The site on this Basidiomycota glutathione peroxidase posed a problem of mixed chemistry. Its helices carried lysines and acidic residues beside a few nonpolar side chains, while a short strand and a loop offered a histidine, an isoleucine and exposed glycines. A nanobody had to cover the nonpolar parts without burying polar or charged groups that lacked partners. Every structure and binding outcome described here came from computation, not experiment.

Target sequence: MTSEEIKKKVEDAINDHAIVAFTKSHCPYCKATKKTFEELNKEIHVVELDQCEDGAEIQAYLKTKTGQGTVPNIFIHQNHIGGNSDLQKLKEEGELLKMFH

Starting nanobody sequence: QVQLVESGGGLVQAGDSLRLSCAASGLTFSSHYSGWFRQAPGREREFVASIDPAGGTDYGTDSVKGRFAISRDNAKNTMYLQMNSLKPEDTAVYYCAASSLSSYIGPRSYWGQGTQVTVSS

Predicted structure:
């Protein structure tokens, strides 16, 4: 894909879904993220970067966009949350549920 | 209330250096993930550099890495971006930012109003 096609794919995923996570299939932190949303009964749109031909380009674009070069890379209502540790911190502080509105 | 104020921007020639400063009130840089983003006209805002509470740093692109250095003075609660070997492509509005809720800068972070850096050839 061209760089413009990569940008559009990422921005569409973020804009079209209330919760989106960019992940890799064997990542324990990504599995923990998915489990957290399952336990909260929240639907999550998952983009598995290791199952996309352009996964490396997507990950590089995400770093340019957010400063985060790691997975999971989580967005809620277009707000960049961060990784699994950031998600768990928000949950522990009682701030996570507020973000779904 | 949190306030971030950038300074140090201006017009310089290619090859010159500039040091940007970001003074904070209402938060402490030593306890927040913080950094610099930039936005050139007609382009998306992009990550430049970050510094975590422990002092660990990261940079956006290979072009920035090696030319730019982020640092922090905890006593002054001020974050810096040293920009060396400036190129016309570095022309942008530079924003400092800090996050209290995540290890990364995003829309829910605190942002300064920006300082213009213009590099002429």
């Amino acid at each position: 894909m061209t760089s413009e096609e990569i940008k559009k794919k990422v921005e569409d995923a973020i804009n079209d879904h209330a919760i989106v996570a960019f992940t890799k299939s064997h990542c324990p932190y990504c599995k923990a993220t998915k489990k957290t949303f399952e336990e909260l009964n929240k639907e999550i749109h998952v983009v598995e970067l290791d199952q996309c031909e352009d996964g490396a380009e997507i990950q590089a674009y995400l770093k340019t966009k957010t400063g985060q070069g790691t997975v999971p890379n989580i967005f809620i209502h277009q707000n960049h949350i961060g990784g699994n540790s950031d998600l768990q911190k928000l949950k522990e502080e009682g701030e996570l549920l507020k973000m779904f509105h | 209330q949190v306030q971030l104020v950038e300074s140090g921007g201006g017009l310089v020639q290619a090859g010159d250096s500039l040091r940007l400063s970001c003074a904070a009130s209402g938060l402490t840089f030593s306890s927040h993930y913080s950094g610099w983003f930039r936005q050139a006209p007609g382009r998306e805002r992009e990550f430049v550099a970050s510094i975590d509470p422990a002092g660990g740093t990261d940079y956006g692109t290979d072009s920035v890495k090696g030319r730019f250095a982020i640092s922090r003075d905890n006593a002054k609660n001020t974050m810096y971006l040293q920009m060396n070997s400036l190129k016309p492509e570095d022309t942008a509005v530079y924003y400092c930012a800090a996050s209290s809720l995540s290890s990364y800068i995003g829309p829910r972070s605190y942002w300064g109003q920006g300082t213009q850096v213009t590099v002429s050839s």

Residues were numbered sequentially along each chain, not by an antibody scheme. In the starting design, the nanobody's framework residue Phe37 lay against target Thr66, Phe47 against target Lys63 and Gly67, and Glu44 formed a salt bridge with target Lys7. Asp58 in CDR2 paired with target Lys63, while CDR3 reached the target's strand and the helix bearing Asp86 and Leu90. Each variant was made from, and compared with, the best design up to that point, called the template.

The first variant had proline in place of Tyr104, a CDR3 residue that had rested against target Gly67, Gln68, His80 and Gly82. The result was a large predicted gain, and this variant became the template. The proline only grazed target Thr66, but contacts shifted around it. Binder Tyr59 and Ser100 formed backbone hydrogen bonds to target Lys63 and Lys89, respectively, and binder Leu101 met target Asp86, which binder Ser102 and Ser103 released. Removing the bulky ring may have let the loop settle differently, so the tyrosine's extensive contact had not necessarily been an asset.

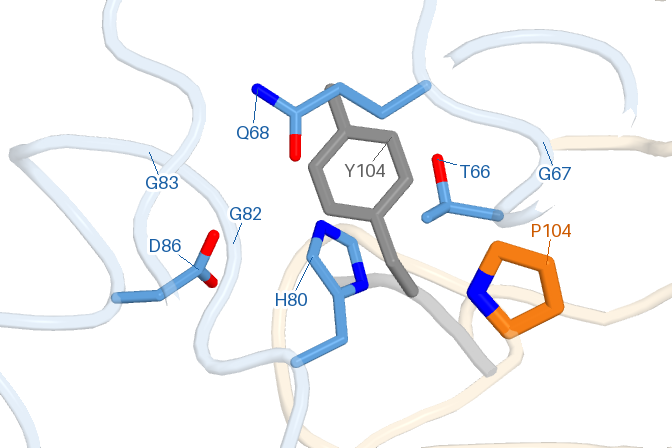
Proline in place of binder Tyr104 near target Thr66, Gly67, Gln68, His80 and Gly82, with the old side chain in gray, the new one in orange and target residues in blue. Only one of the repeated predictions is pictured each time, with dashes for its possible hydrogen bonds; a bond that most other predictions lack is treated as absent in the text.

Methionine was then put in place of Ser34, a CDR1 residue with no lasting target contact. Predicted affinity rose, and the swap was carried forward. The methionine did not reach the target either, yet binder Ile105 gained a backbone hydrogen bond to target His80, Pro107 settled on target Leu90, and Arg108 drew near the like charge of target Lys89. The effect was presumably indirect, perhaps through better packing within the nanobody beneath CDR3.

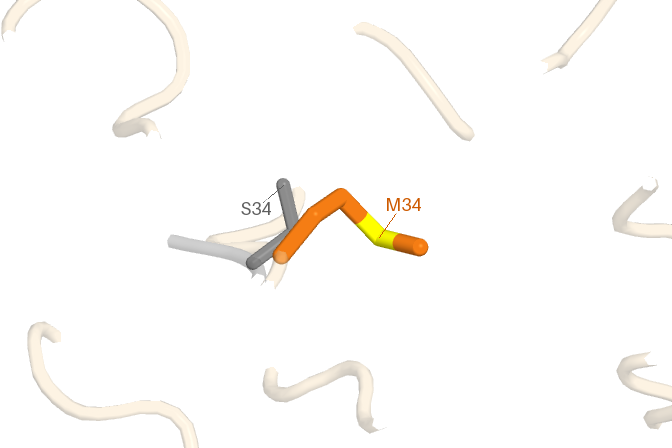
Methionine in place of binder Ser34, with no target residue close enough to be drawn.

The next variant carried glutamine in place of Gly106, a CDR3 residue that had just brushed target His80. It was predicted to bind much more weakly and was dropped. The glutamine made only glancing contact with target His80, Ile81, Gly82 and Asp86, while the neighboring binder Pro107 lost its hold on target Ile81, Leu90 and Met99. Glycine takes little room and allows unusual backbone angles, and either property may have helped seat the proline on that nonpolar patch.

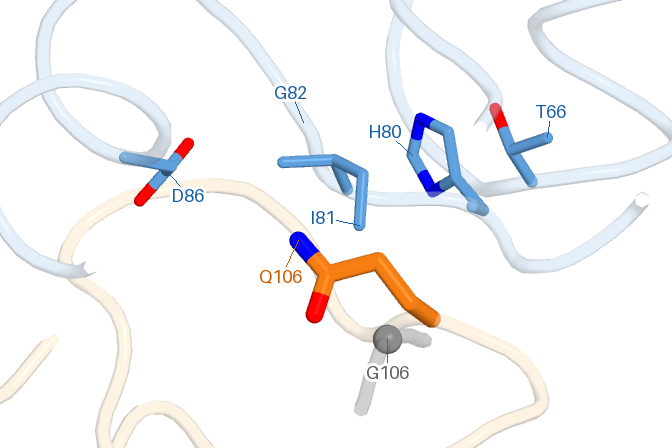
Glutamine in place of binder Gly106, beside target His80, Ile81, Gly82 and Asp86.

Tyrosine was tested in place of Arg108, which had formed a salt bridge with target Glu93 from CDR3 while lying close to target Lys89. A large predicted loss followed, leaving the template unchanged. No reliable binding geometry emerged, so new contacts could not be assigned. Tyrosine could not supply a positive charge, which suggested that pairing with Glu93 was worth more than any relief from repulsion by Lys89.

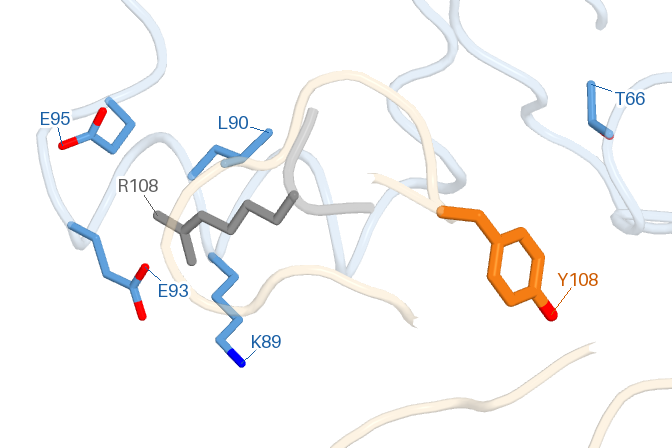
Tyrosine in place of binder Arg108, with the variant laid onto the earlier design's pose near target Lys89, Leu90, Glu93 and Glu95.

One variant combined proline in place of Tyr59 with aspartate in place of Gly106. The CDR2 tyrosine had made a backbone hydrogen bond to target Lys63, and the glycine had lightly touched target His80. Predicted affinity fell sharply, and neither swap was kept. Pro59 had no lasting target contact, Asp106 skimmed target His80 and Ile81, and binder Pro107 left target Leu90. Proline lacks an amide hydrogen and restricts the backbone, which could explain the missing bond, but this variant could not apportion the loss between the swaps.

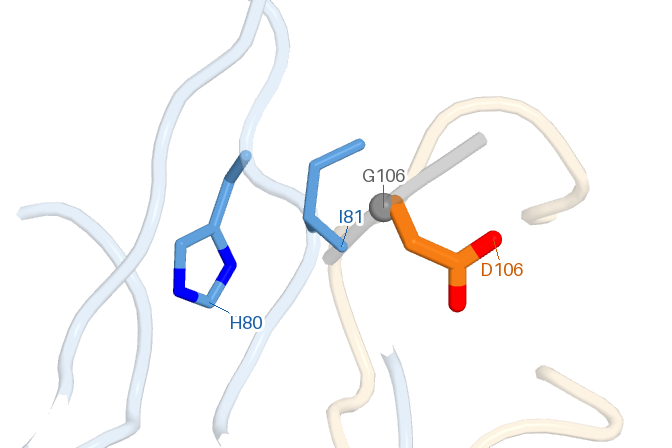
Aspartate in place of binder Gly106 in the variant that also carried Pro59, beside target His80 and Ile81.

Another pairing put serine in place of Tyr59 and leucine in place of Pro104. The tyrosine had bonded through its backbone to target Lys63, and the proline had grazed target Thr66. This variant was predicted to bind much more tightly and became the template with both swaps. Ser59 kept the backbone bond, showing that it needed no aromatic ring, while Leu104 made no persistent target contact. Binder Ile105 lost its backbone bond to target His80, and Pro107 its contact with target Ile81. The contacts did not explain the gain, and neither swap could be credited alone.

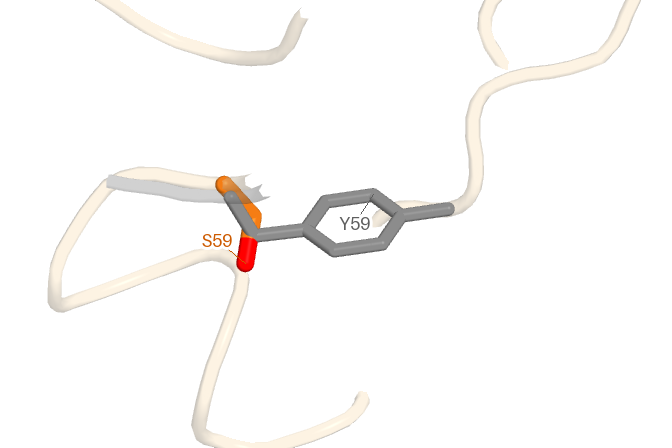
Serine in place of binder Tyr59 in the variant that also carried Leu104, with no target residue close enough to be drawn.

Glutamate was introduced in place of Asp58, the CDR2 partner of target Lys63 in a salt bridge. Predicted affinity was essentially unchanged, and the template kept its aspartate. The glutamate formed the same bridge, probably because the flexible lysine could accommodate an acid one methylene longer.

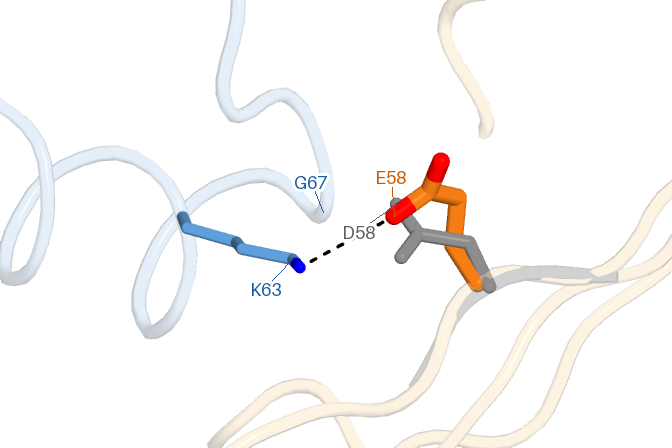
Glutamate in place of binder Asp58, near target Lys63 and Gly67.

Aspartate in place of Gly106 was then examined alone, again replacing a residue in faint contact with target His80. Predicted affinity decreased steeply, so the glycine stayed. The aspartate also scarcely touched His80, and binder Pro107 traded target Leu90 and Met99 for Asn79. Because neutral glutamine had similarly displaced the proline, added bulk or lost backbone freedom was a likelier cause than charge.

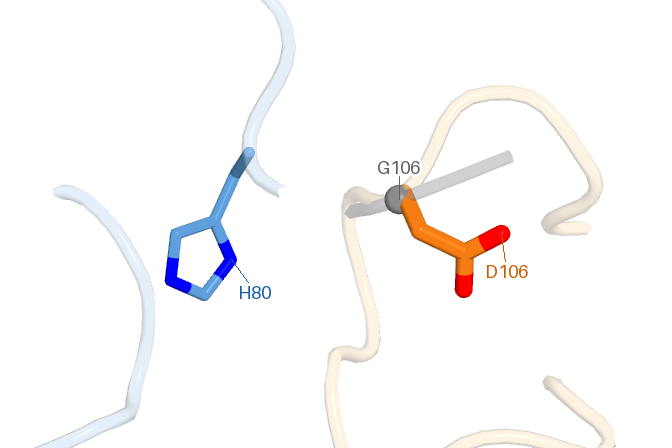
Aspartate in place of binder Gly106, beside target His80.

A further variant had isoleucine in place of Ser103, a CDR3 residue that in this template was hydrogen-bonded to target His80. It brought a large predicted loss and was set aside. The isoleucine lay against target His80, Ile81 and Gly82 but had no side-chain group for hydrogen bonding. The wider contact apparently did not repay the cost of covering polar atoms with hydrocarbon.

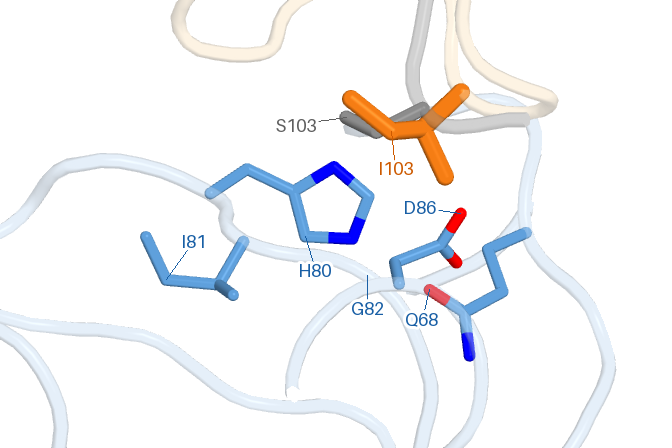
Isoleucine in place of binder Ser103, near target His80, Ile81, Gly82 and Asp86.

Glutamate was placed in CDR3 in place of Leu101, which had nestled against target Asp86, Lys89 and Leu90. The variant was predicted to bind far more weakly and was not retained. It could not be positioned on the target with confidence. Although Lys89 might have offered a salt bridge, the swap removed a nonpolar surface and probably brought a negative charge close to target Asp86 and Glu93.

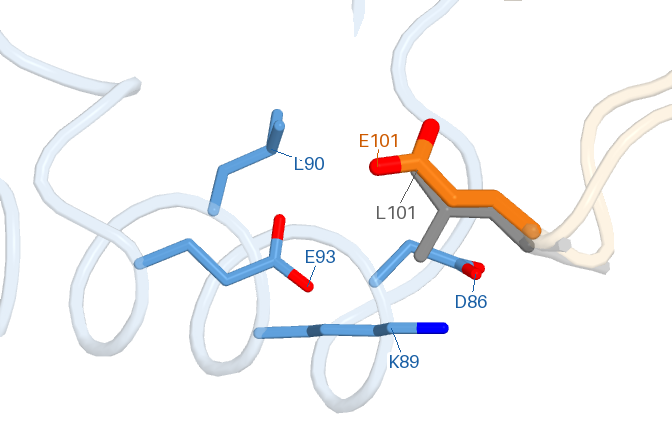
Glutamate in place of binder Leu101, near target Asp86, Lys89, Leu90 and Glu93.

With glutamine in place of Ser103, the serine's hydrogen bond to target His80 was again subject to change. Predicted affinity held about level, and the template stood. The glutamine rested on target Gln68, His80 and Gly82 without that bond, while binder Ile105 regained its backbone bond to His80 and Pro107 returned to target Ile81. The serine's bond was therefore not indispensable, and a neutral amide may have suited these polar surroundings better than isoleucine did.

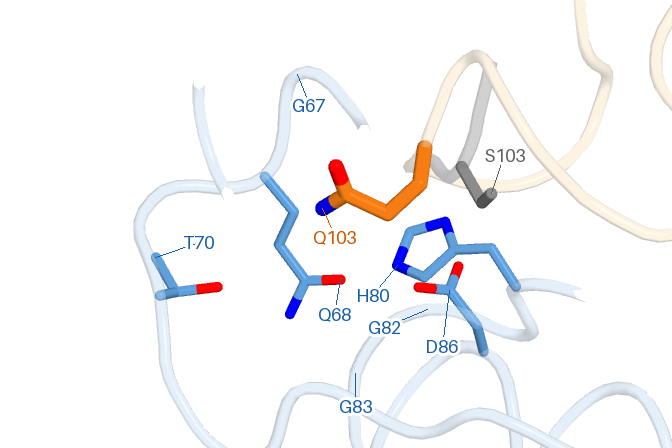
Glutamine in place of binder Ser103, near target Gln68, His80, Gly82 and Asp86.

Isoleucine in place of Leu101 altered the branching of the side chain that had met target Asp86, Lys89 and Leu90. There was no appreciable predicted gain or loss, and leucine was kept. The isoleucine stayed on Asp86 and Lys89 but no longer packed against Leu90, and binder Ser103 gained a hydrogen bond to the backbone of target His80. Taken with the glutamate result, this suggested that nonpolar character mattered more here than exact shape.

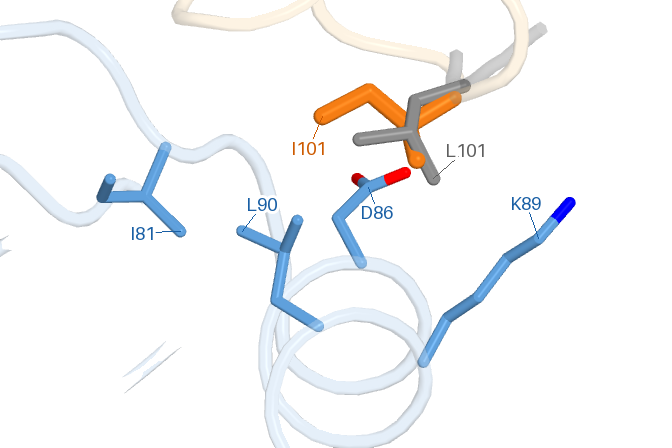
Isoleucine in place of binder Leu101, near target Ile81, Asp86, Lys89 and Leu90.

Arginine in place of Ser103 was combined with isoleucine in place of Arg108. The original residues had formed a hydrogen bond with target His80 and a salt bridge with target Glu93, respectively. Predicted affinity fell substantially, and both swaps were discarded. Arg103 spread over target His80, Ile81, Gly82 and Asp86 and bonded to the Ile81 backbone, but Ile108 found no stable partner and binder Pro107 left target Leu90. Losing the bridge was a plausible cause, consistent with the Tyr108 variant, although Arg103 may also have contributed.

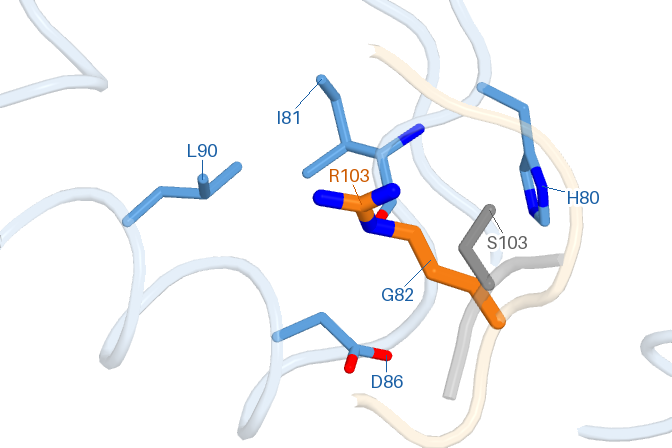
Arginine in place of binder Ser103 in the variant that also carried Ile108, near target His80, Ile81, Gly82, Asp86 and Leu90.

Leucine was also tried in place of Ser103, the hydrogen-bond partner of target His80. The outcome was a large predicted loss, and the serine remained. The leucine contacted target His80 and Gly82, and binder Ile105 recovered its backbone bond to His80, as it had with glutamine. Since leucine and glutamine are similar in size, the difference pointed to polarity more than bulk.

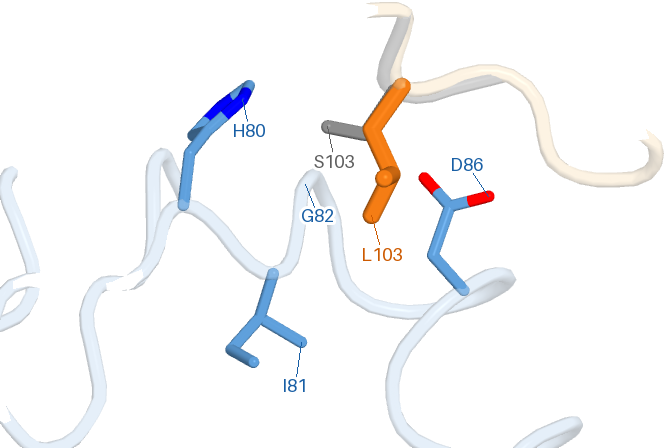
Leucine in place of binder Ser103, near target His80, Ile81, Gly82 and Asp86.

Glutamate in place of Ser103 put an acid where the hydroxyl had engaged target His80. Predicted affinity decreased greatly, and the swap was not adopted. The model gave no dependable pose from which to read contacts. Given the tolerance of nearly isosteric glutamine, the charge was the likely cause, perhaps through repulsion by target Asp86 or the cost of partial burial.

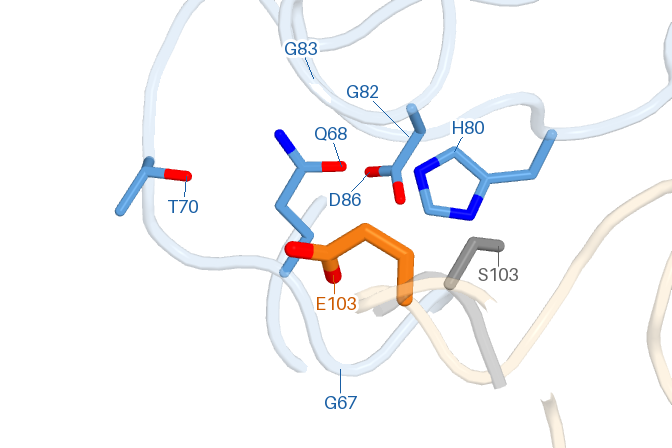
Glutamate in place of binder Ser103, near target Gln68, His80, Gly82 and Asp86.

Threonine in place of Ser103 added a methyl group to the residue bonded to target His80. This variant was predicted to bind about as tightly as the template, which was retained. The threonine preserved the hydrogen bond and also lay against target Ile81 and Gly82. It shares isoleucine's branching at the beta carbon, so its hydroxyl, and possibly its smaller size, probably explained why it was tolerated.

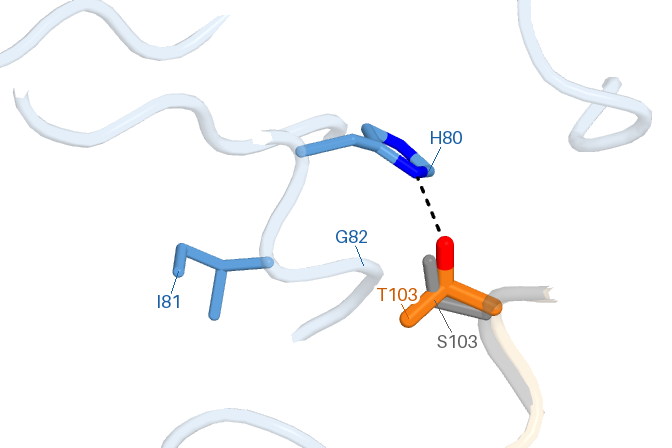
Threonine in place of binder Ser103, beside target His80, Ile81 and Gly82.

The best design overall carried methionine in place of Ser34, serine in place of Tyr59 and leucine in place of Tyr104, the latter reached by way of proline. It had a confidently modelled interface and was predicted to bind much more tightly than the starting nanobody.

Final nanobody sequence: QVQLVESGGGLVQAGDSLRLSCAASGLTFSSHYMGWFRQAPGREREFVASIDPAGGTDSGTDSVKGRFAISRDNAKNTMYLQMNSLKPEDTAVYYCAASSLSSLIGPRSYWGQGTQVTVSS

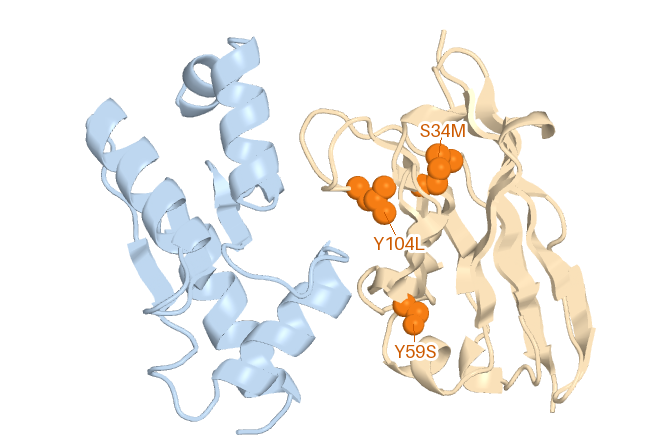
The whole final complex, with the target in pale blue, the binder in pale orange and the side chains that differ from the start as orange spheres.

The predictions favored a binder that matched the target's charges on both sides of the site, with aspartate or glutamate at binder position 58 for target Lys63 and arginine at 108 for target Glu93. Binder Phe37, Phe47 and Glu44 supplied framework contacts around target Thr66, Lys63 and Lys7, Ile105 lay on target Thr66 and His80, and Ser102 bonded to target Asp86, although none of these was varied. Methionine at 34, serine at 59 and leucine at 104 belonged to the favored design despite offering little direct side-chain contact, and the latter two were only tested together.

Within CDR3, the predictions favored leucine or isoleucine at 101 against target Asp86 and Lys89, a neutral polar residue (serine, threonine or glutamine) at 103 beside target His80, and glycine at 106, which appeared to keep Pro107 on target Leu90 and Met99. They disfavored glutamate at 101 or 103, leucine or isoleucine at 103, larger residues at 106, the original tyrosine at 104 and loss of the arginine at 108.